The target was the addiction module RelE/StbE family toxin.

Target sequence: MPDLEWKARAIADRLTIVDYISDDNPDVAQAFKDEIESKASKLPENAKIYRPGRVDGTREMVVRANYIVVYAENSKVVTILRVLHAALQWP

Starting nanobody (VHH): QLQLVESGGGLVQAGGSLRLSCTASGSVKSMGWFRQGPGKEREFVAVIGVRSGSTYYVDSVKGRFTISRDNAKNTLYLQMNSLKSEDTAVYYCAASSSPNIYQGYWGKGTRVTVSS

Structure prediction before any mutation:
Amino acid sequence: MPDLEWKARAIADRLTIVDYISDDNPDVAQAFKDEIESKASKLPENAKIYRPGRVDGTREMVVRANYIVVYAENSKVVTILRVLHAALQWP
Amino acid sequence: QLQLVESGGGLVQAGGSLRLSCTASGSVKSMGWFRQGPGKEREFVAVIGVRSGSTYYVDSVKGRFTISRDNAKNTLYLQMNSLKSEDTAVYYCAASSSPNIYQGYWGKGTRVTVSS
């Protein structure tokens, strides 16, 4: 089973998104943080479950209707690259 | 248009300290520090959530660098202690009014040189 790692940029993305949501509703922000961490922790069990992403070599996991976790995977590691709001144009 | 004014860079001996400052001209939701060493790509250093005060640091600076913000002055700080030669870089302030700091604004950078 591959290891799971988070790039520092992805952790920063998560922090700023959680902080943004918390401005309106702290309980929703905590629930979002918990959900993202839980779903990401399950990726090593089936890393190819989500569709290939917009960037070659990546996949995208939708969290809630409006957030996307961008990750890469190989036989040894699943790497969380970014956490994006759906309204954000990316790459 | 948001403007970011950085200061505090300079030459310091290894083991020394510097404090960087960055003042934003308008309201922001997140602020952070990035750096670019010689021949390297720009890398994340630290971020602070403006509302919550929550912080996150890249592993290489944890325990040595402290990010903080003075809300009244709209000013971001980076206290850099126990400096090492590998900390030599141009340090950039970043700020955003959106959830993603990548879509924000960047300062011109301030140069930090750590000598042995």
């Amino acid at each position: 089973m591959p290891d799971l790692e988070w790039k520092a940029r992805a952790i920063a993305d998560r922090l700023t998104i959680v902080d943004y949501i918390s401005d309106d509703n702290p309980d929703v922000a905590q629930a979002f943080k918990d959900e993202i961490e839980s779903k990401a922790s399950k990726l090593p069990e089936n890393a190819k479950i989500y569709r290939p992403g917009r960037v070659d070599g990546t996949r995208e996991m939708v969290v809630r209707a409006n957030y996307i976790v961008v990750y890469a995977e190989n036989s040894k590691v699943v790497t969380i690259l970014r956490v994006l709001h759906a309204a954000l144009q990316w790459p | 248009q948001l403007q970011l004014v950085e200061s505090g860079g300079g030459l310091v001996q290894a083991g020394g300290s510097l404090r960087l400052s960055c003042t934003a001209s308008g309201s922001v939701k997140s602020m952070g520090w990035f750096r670019q060493g010689p021949g390297k790509e720009r890398e994340f250093v630290a971020v602070i959530g403006v509302r919550s005060g929550s912080t996150y640091y890249v592993d290489s600076v944890k325990g040595r660098f402290t990010i903080s913000r003075d809300n009244a002055k709209n000013t971001l700080y980076l206290q850099m202690n126990s400096l090492k030669s590998e900390d030599t870089a141009v340090y950039y302030c970043a700020a955003s009014s959106s959830p993603n700091i990548y879509q924000g604004y960047w300062g011109k950078g301030t140069r930090v040189t750590v000598s042995s």

Every structure and outcome here was computed, with nothing measured in an assay.

## Variant 1: G49K/T55I

With G49K/T55I, predicted affinity fell sharply from the starting design, which stayed the baseline. In the binder's CDR2, G49 had grazed target L15 and D19, and T55 had grazed L15. The variant could not be placed reliably on the target. A long lysine may have crowded the target helix, although the two swaps were not separated.

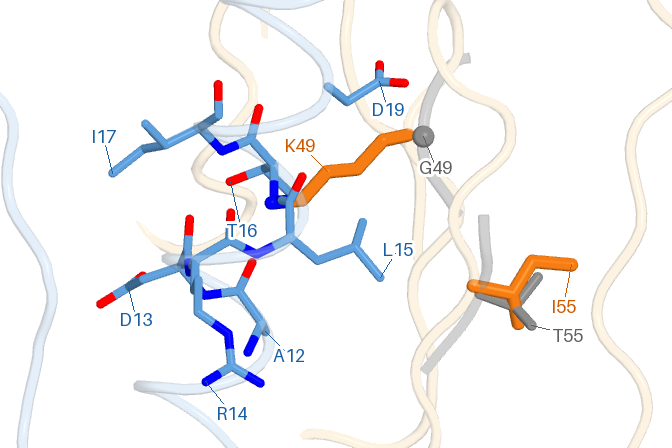
G49K/T55I laid onto the earlier pose near target L15, T16 and D19, with old side chains gray, new ones orange and target residues blue. The close-ups each come from a single predicted structure, whose polar contacts are dashed; the text goes by what most predictions agree on, which may be fewer bonds.

## Variant 2: G49R

G49R alone was also expected to hurt badly. Glycine's light contact with target L15 and D19 gave way to a complex with no dependable arrangement. Arginine could in principle pair with that aspartate, so the result suggested that space or backbone shape mattered more here than complementary charge.

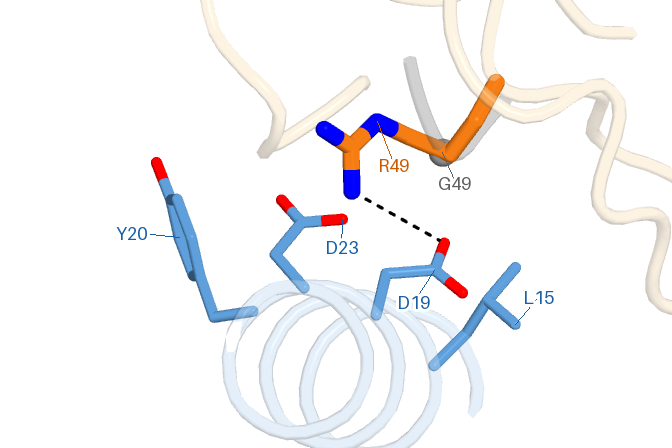
G49R with target L15, D19, Y20 and D23.

## Variant 3: S30D/V47I

S30D/V47I brought a large drop in predicted affinity. Binder S30 had rested against target T16, and binder V47 against A12 and L15, all on one helix. No trustworthy pose emerged afterward. An aspartate near target D19 might have been repelled, but this pair alone could not assign the blame.

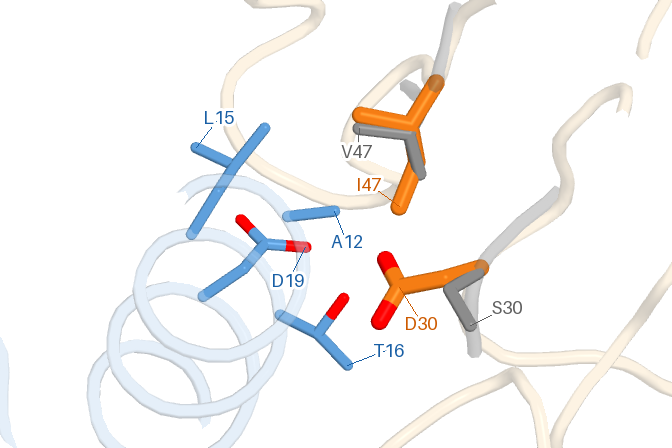
S30D/V47I with target A12, L15, T16 and D19.

## Variant 4: R51S

R51S raised predicted affinity and became the baseline. The CDR2 arginine had formed a salt bridge with target D23 and a hydrogen bond to S22. Serine gave up both, but hydrogen-bonded to D23 and kept the backbone bond to target D19. A compact polar residue apparently suited this acidic patch better than a long, flexible cation.

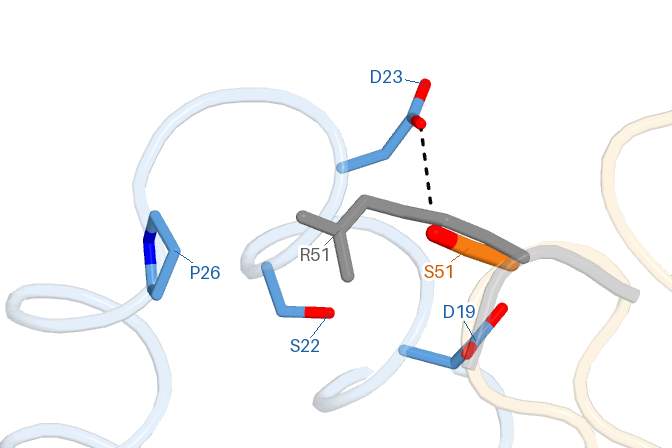
R51S with target D19, S22 and D23.

## Variant 5: K29R/P99S

Adding K29R/P99S to the new baseline sent predicted affinity far down. Binder K29 had leaned on target Y20, while P99 in CDR3 had covered target I17 and Y20 and made a backbone hydrogen bond to T16. The variant had no reliable pose to inspect. Losing proline's rigid, nonpolar ring was one plausible cause, though the arginine could also have contributed.

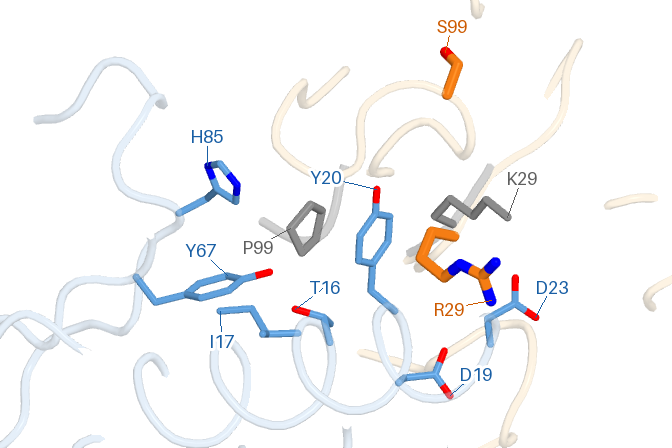
K29R/P99S laid onto the earlier pose near target T16, I17, Y20 and D23.

## Variant 6: S54I/N100Y

Predicted affinity fell with S54I/N100Y. Binder N100 had hydrogen-bonded to the backbone of target V83 and H85, along a strand. Tyrosine added packing against target I17 and H85 but lost the V83 bond. Binder I54, despite being more hydrophobic than serine, only skimmed target L15. The added bulk seemingly did not make up for a poorer fit.

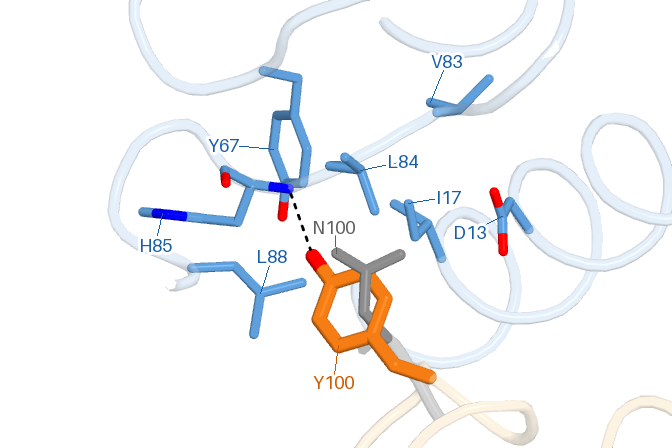
N100Y with target I17, V83, L84, H85 and L88.

## Variant 7: G49S

G49S lowered predicted affinity drastically. Where glycine had sat close to target L15 and D19, even serine left the binder without a convincing placement. Together with the lysine and arginine results, this implied that position 49 either had no room for a side chain or needed a backbone conformation that favors glycine.

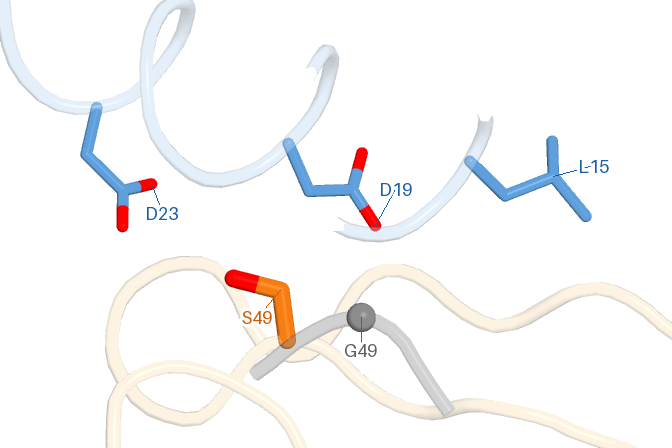
G49S with target L15, D19 and D23.

## Variant 8: K29Y

The CDR1 swap K29Y was expected to hurt a great deal. Tyrosine lay against target Y20 as lysine had, so the aromatic ring gained no new partner. Elsewhere, binder S51 lost its packing against target D23, and binder Q103 lost its hydrogen bond to the target Q89 backbone. The ring may have nudged the whole binder out of position.

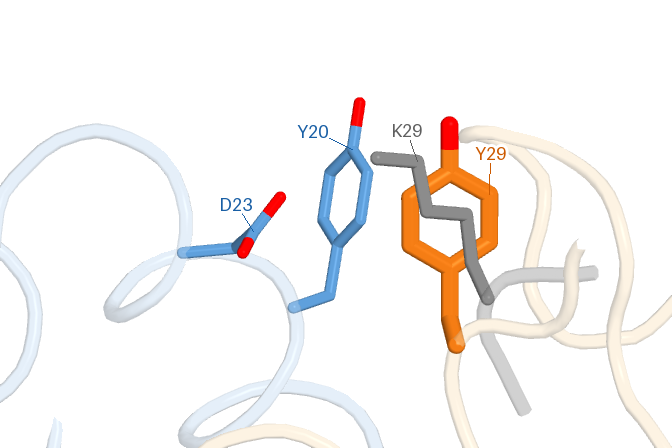
K29Y with target Y20 and D23.

## Variant 9: N100S/Y102N

N100S/Y102N, both in CDR3, reduced predicted affinity. The shorter serine lost asparagine's hydrogen bonds to target V83 and H85 and only brushed H85 and L88. Binder residue 102 traded contact with target R82 for L84. Shrinking both side chains probably loosened the loop's hold on the target strand, though each swap's share was unknown.

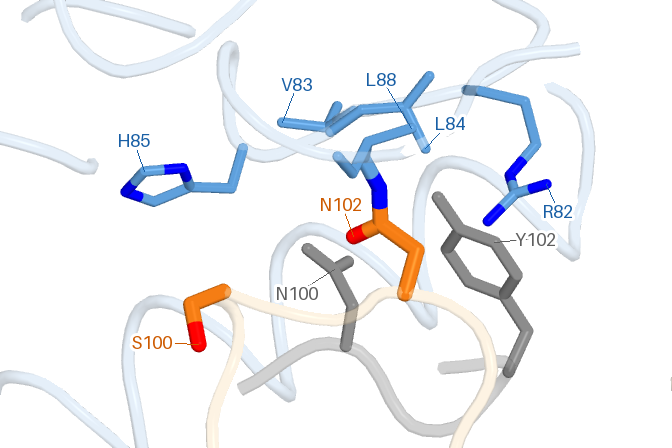
N100S/Y102N, with the old binder laid onto the new pose, near target R82, V83, L84, H85 and L88.

## Variant 10: V47I

V47I left predicted affinity essentially unchanged and was not kept. Isoleucine retained valine's contacts with target A12 and L15 and also reached T16, but binder F44 came away from target A8 and A12. The gain and loss may have cancelled. This neutral result also made S30D the likelier culprit in variant 3.

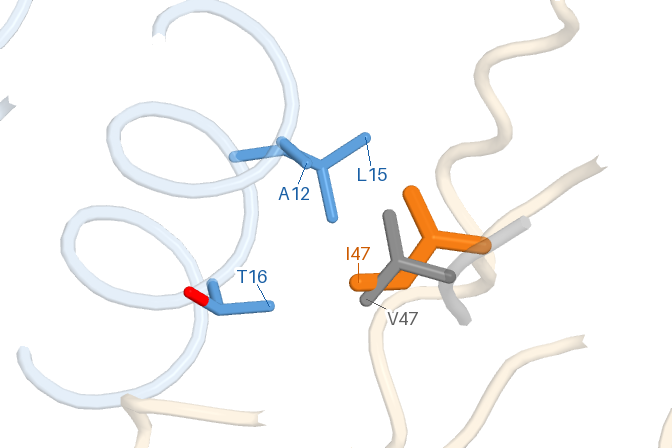
V47I with target A12, L15 and T16.

## Variant 11: S51N/S52N

Predicted affinity rose with S51N/S52N, and both swaps entered the baseline. Binder N51 gave up serine's hydrogen bond to target D23 but added bonds to both the side chain and backbone of D19. Binder N52 kept its backbone bond to D19 and replaced serine's side-chain bond with packing. The longer amides appeared to enclose this aspartate more fully, although neither swap was tested alone.

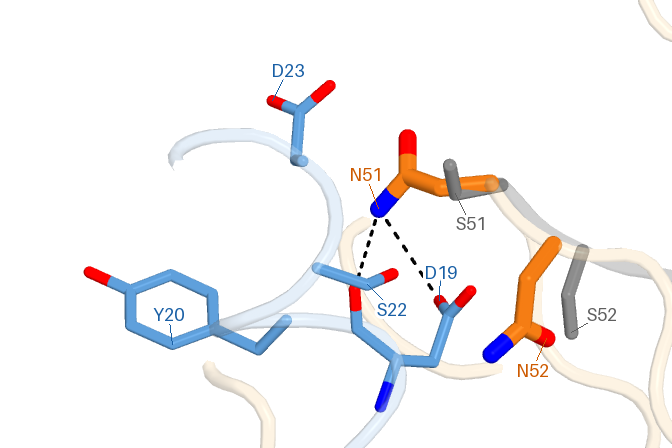
S51N/S52N with target D19, Y20, S22 and D23.

## Variant 12: N52S/P99S

N52S/P99S caused a steep fall in predicted affinity. Binder S52 regained its side-chain hydrogen bond to target D19, while its neighbor N51 lost its packing against D19 and its bond to that residue's backbone. Binder S99 preserved proline's contacts with target T16, I17 and Y20. These contacts hardly explained so large a fall; a more flexible CDR3 may have added to it.

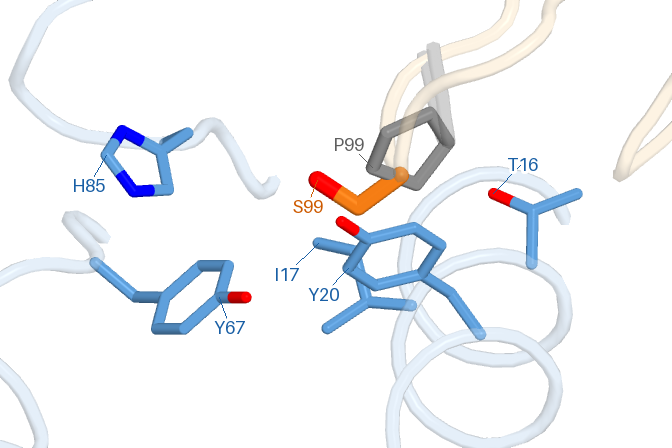
P99S with target T16, I17 and Y20.

## Variant 13: Y56I

Y56I was expected to hurt severely. Tyrosine, on the binder strand following CDR2, had covered target A8 and I11, whereas isoleucine met I11 and A12. Binder V47 lost contact with target L15, and binder N51 lost part of its hold on D19. A salt bridge appeared between binder K29 and target D23 without rescuing the variant. The broad ring probably helped seat the helix.

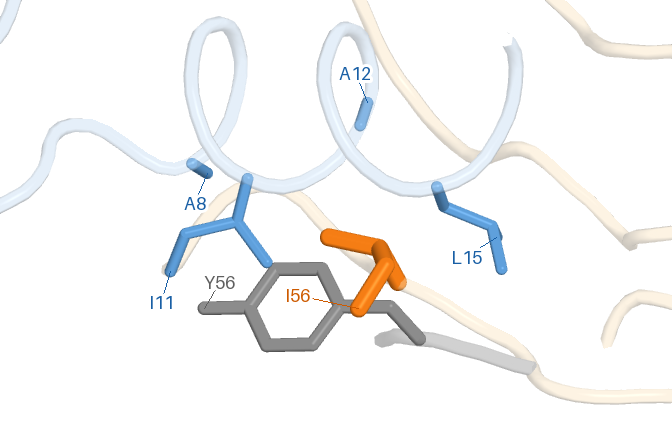
Y56I with target A8, I11, A12 and L15.

## Variant 14: S30D/N100S

With S30D/N100S, predicted affinity dropped far below the baseline. Binder S30 had touched target T16 and binder N100 had touched L88, but the variant yielded no credible complex. Both variants carrying S30D ended this way, consistent with an acid being unwelcome beside the acidic helix, though that swap was never isolated.

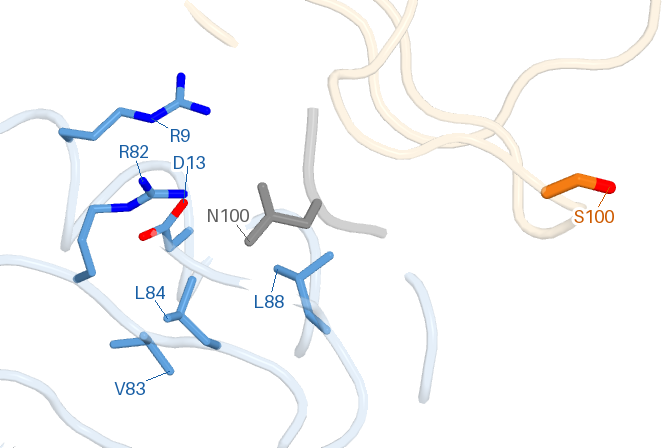
N100S laid onto the earlier pose near target V83, L84 and L88.

## Variant 15: V50L/I101L

V50L/I101L was expected to help, and it became the baseline. Binder L50 kept valine's backbone hydrogen bond to target D19. In CDR3, I101 had lacked a stable partner, whereas L101 bonded through its backbone to target R9. Next door, Y102 left target R82 and gained a bond to the P91 backbone. Both swaps removed branching near the main chain, which may have let the loops settle better, but neither could be credited alone.

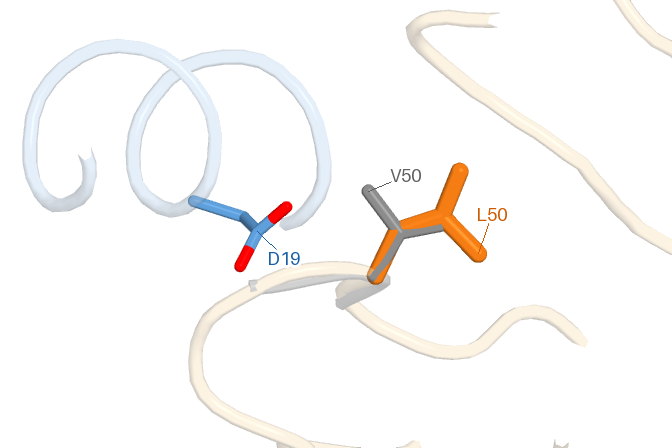
V50L with target D19.

## Variant 16: L50I/G53A

Predicted affinity plunged with L50I/G53A. Binder I50 still made the backbone bond to target D19, but A53 lost glycine's faint contact with it. Binder N51 and N52 both stopped packing against D19, and N51 lost a hydrogen bond to it. Restored branching at 50, an added methyl at 53, or both may have distorted the CDR2 turn.

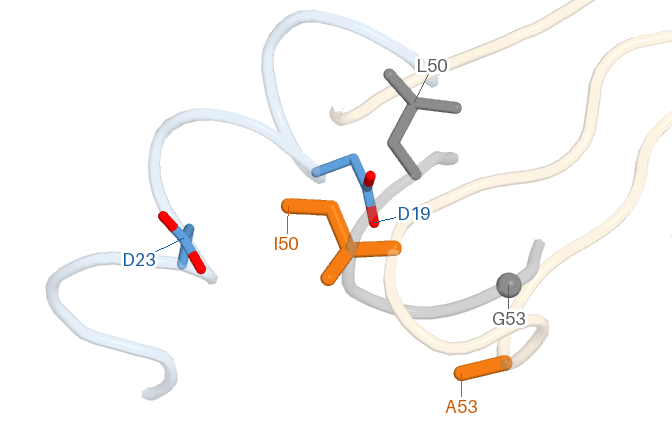
L50I/G53A with target D19 and D23.

## Variant 17: G53K/P99L

G53K/P99L cut predicted affinity heavily. Binder K53 found no lasting partner despite the nearby acids, and N51 and N52 again lost their packing against target D19. Binder L99 kept target Y20 and reached H85 and L88, but gave up proline's contact with I17 and backbone bond to T16. Both loops seemed to sit less well on the helix.

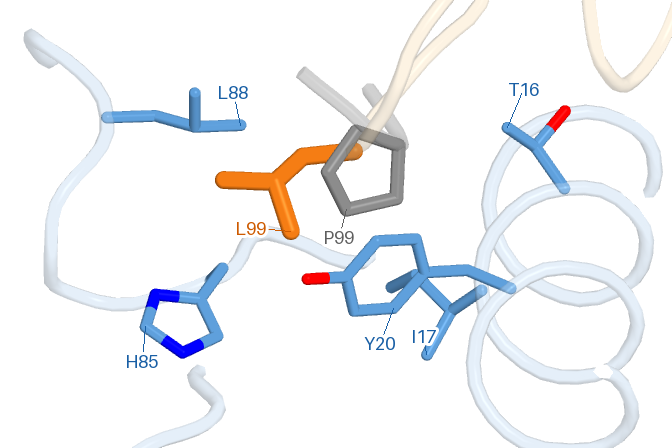
P99L with target T16, I17, Y20, H85 and L88.

## Variant 18: T55L/Y102R

T55L/Y102R lowered predicted affinity, so the baseline stood. Binder residue 55 only grazed target L15 either way. Binder Y102 had lain along target L88, Q89, W90 and P91, hydrogen-bonding to the backbone of Q89 and P91. Arginine kept only the L88 contact, and binder Q103 lost its bond to Q89. That pointed to the missing tyrosine as the likelier cause, without proving it.

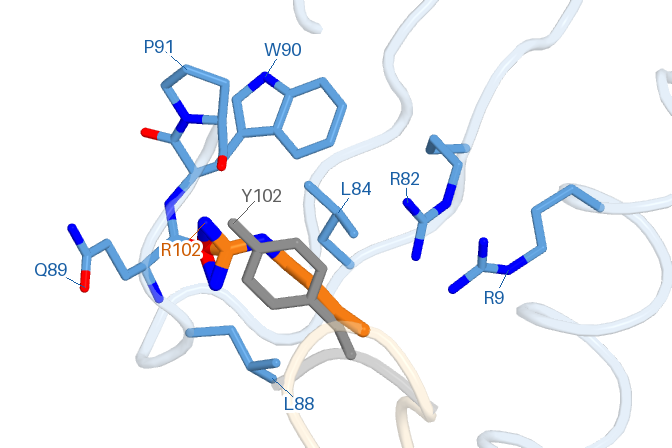
Y102R with target L88, Q89, W90 and P91.

## The resulting design

Variant 15 was the best overall, with predicted affinity far above the start and a moderately confident modelled interface. Relative to the starting nanobody, it carried V50L/R51N/S52N/I101L.

Final sequence: QLQLVESGGGLVQAGGSLRLSCTASGSVKSMGWFRQGPGKEREFVAVIGLNNGSTYYVDSVKGRFTISRDNAKNTLYLQMNSLKSEDTAVYYCAASSSPNLYQGYWGKGTRVTVSS

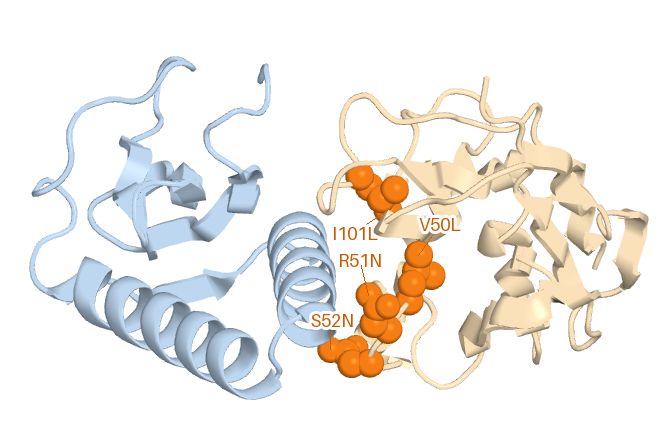
The whole final complex, with the target pale blue, the binder pale orange and the side chains of V50L/R51N/S52N/I101L as orange spheres.

## What this target wants from a binder

The predictions favored a binder that followed the target helix from A8 to D23 and also held the C-terminal strand and tail. Target D19 was the polar anchor, taking backbone hydrogen bonds from binder residues 50 to 52. The preferred loop had leucine at 50, neutral amides at 51 and 52, and glycines at 49 and 53. The helix's nonpolar patch at A8, I11, A12 and L15 was met by binder F44, an aromatic Y56, and valine or isoleucine at 47.

In CDR3, the models favored proline at 99 against target I17 and Y20, asparagine at 100 for bonding to the target strand, leucine at 101, and tyrosine at 102 along the tail. In CDR1, they favored keeping K29 and a small, uncharged S30.

The clearest things to avoid in the binder were a side chain at 49, tyrosine at 29 and isoleucine in place of Y56. Paired swaps also argued, less directly, against an acid at 30 and against replacing G53, P99, N100 or Y102. Although the helix carried acidic residues, no variant that introduced lysine or arginine raised predicted affinity; the predictions favored close-fitting, neutral hydrogen-bond donors there.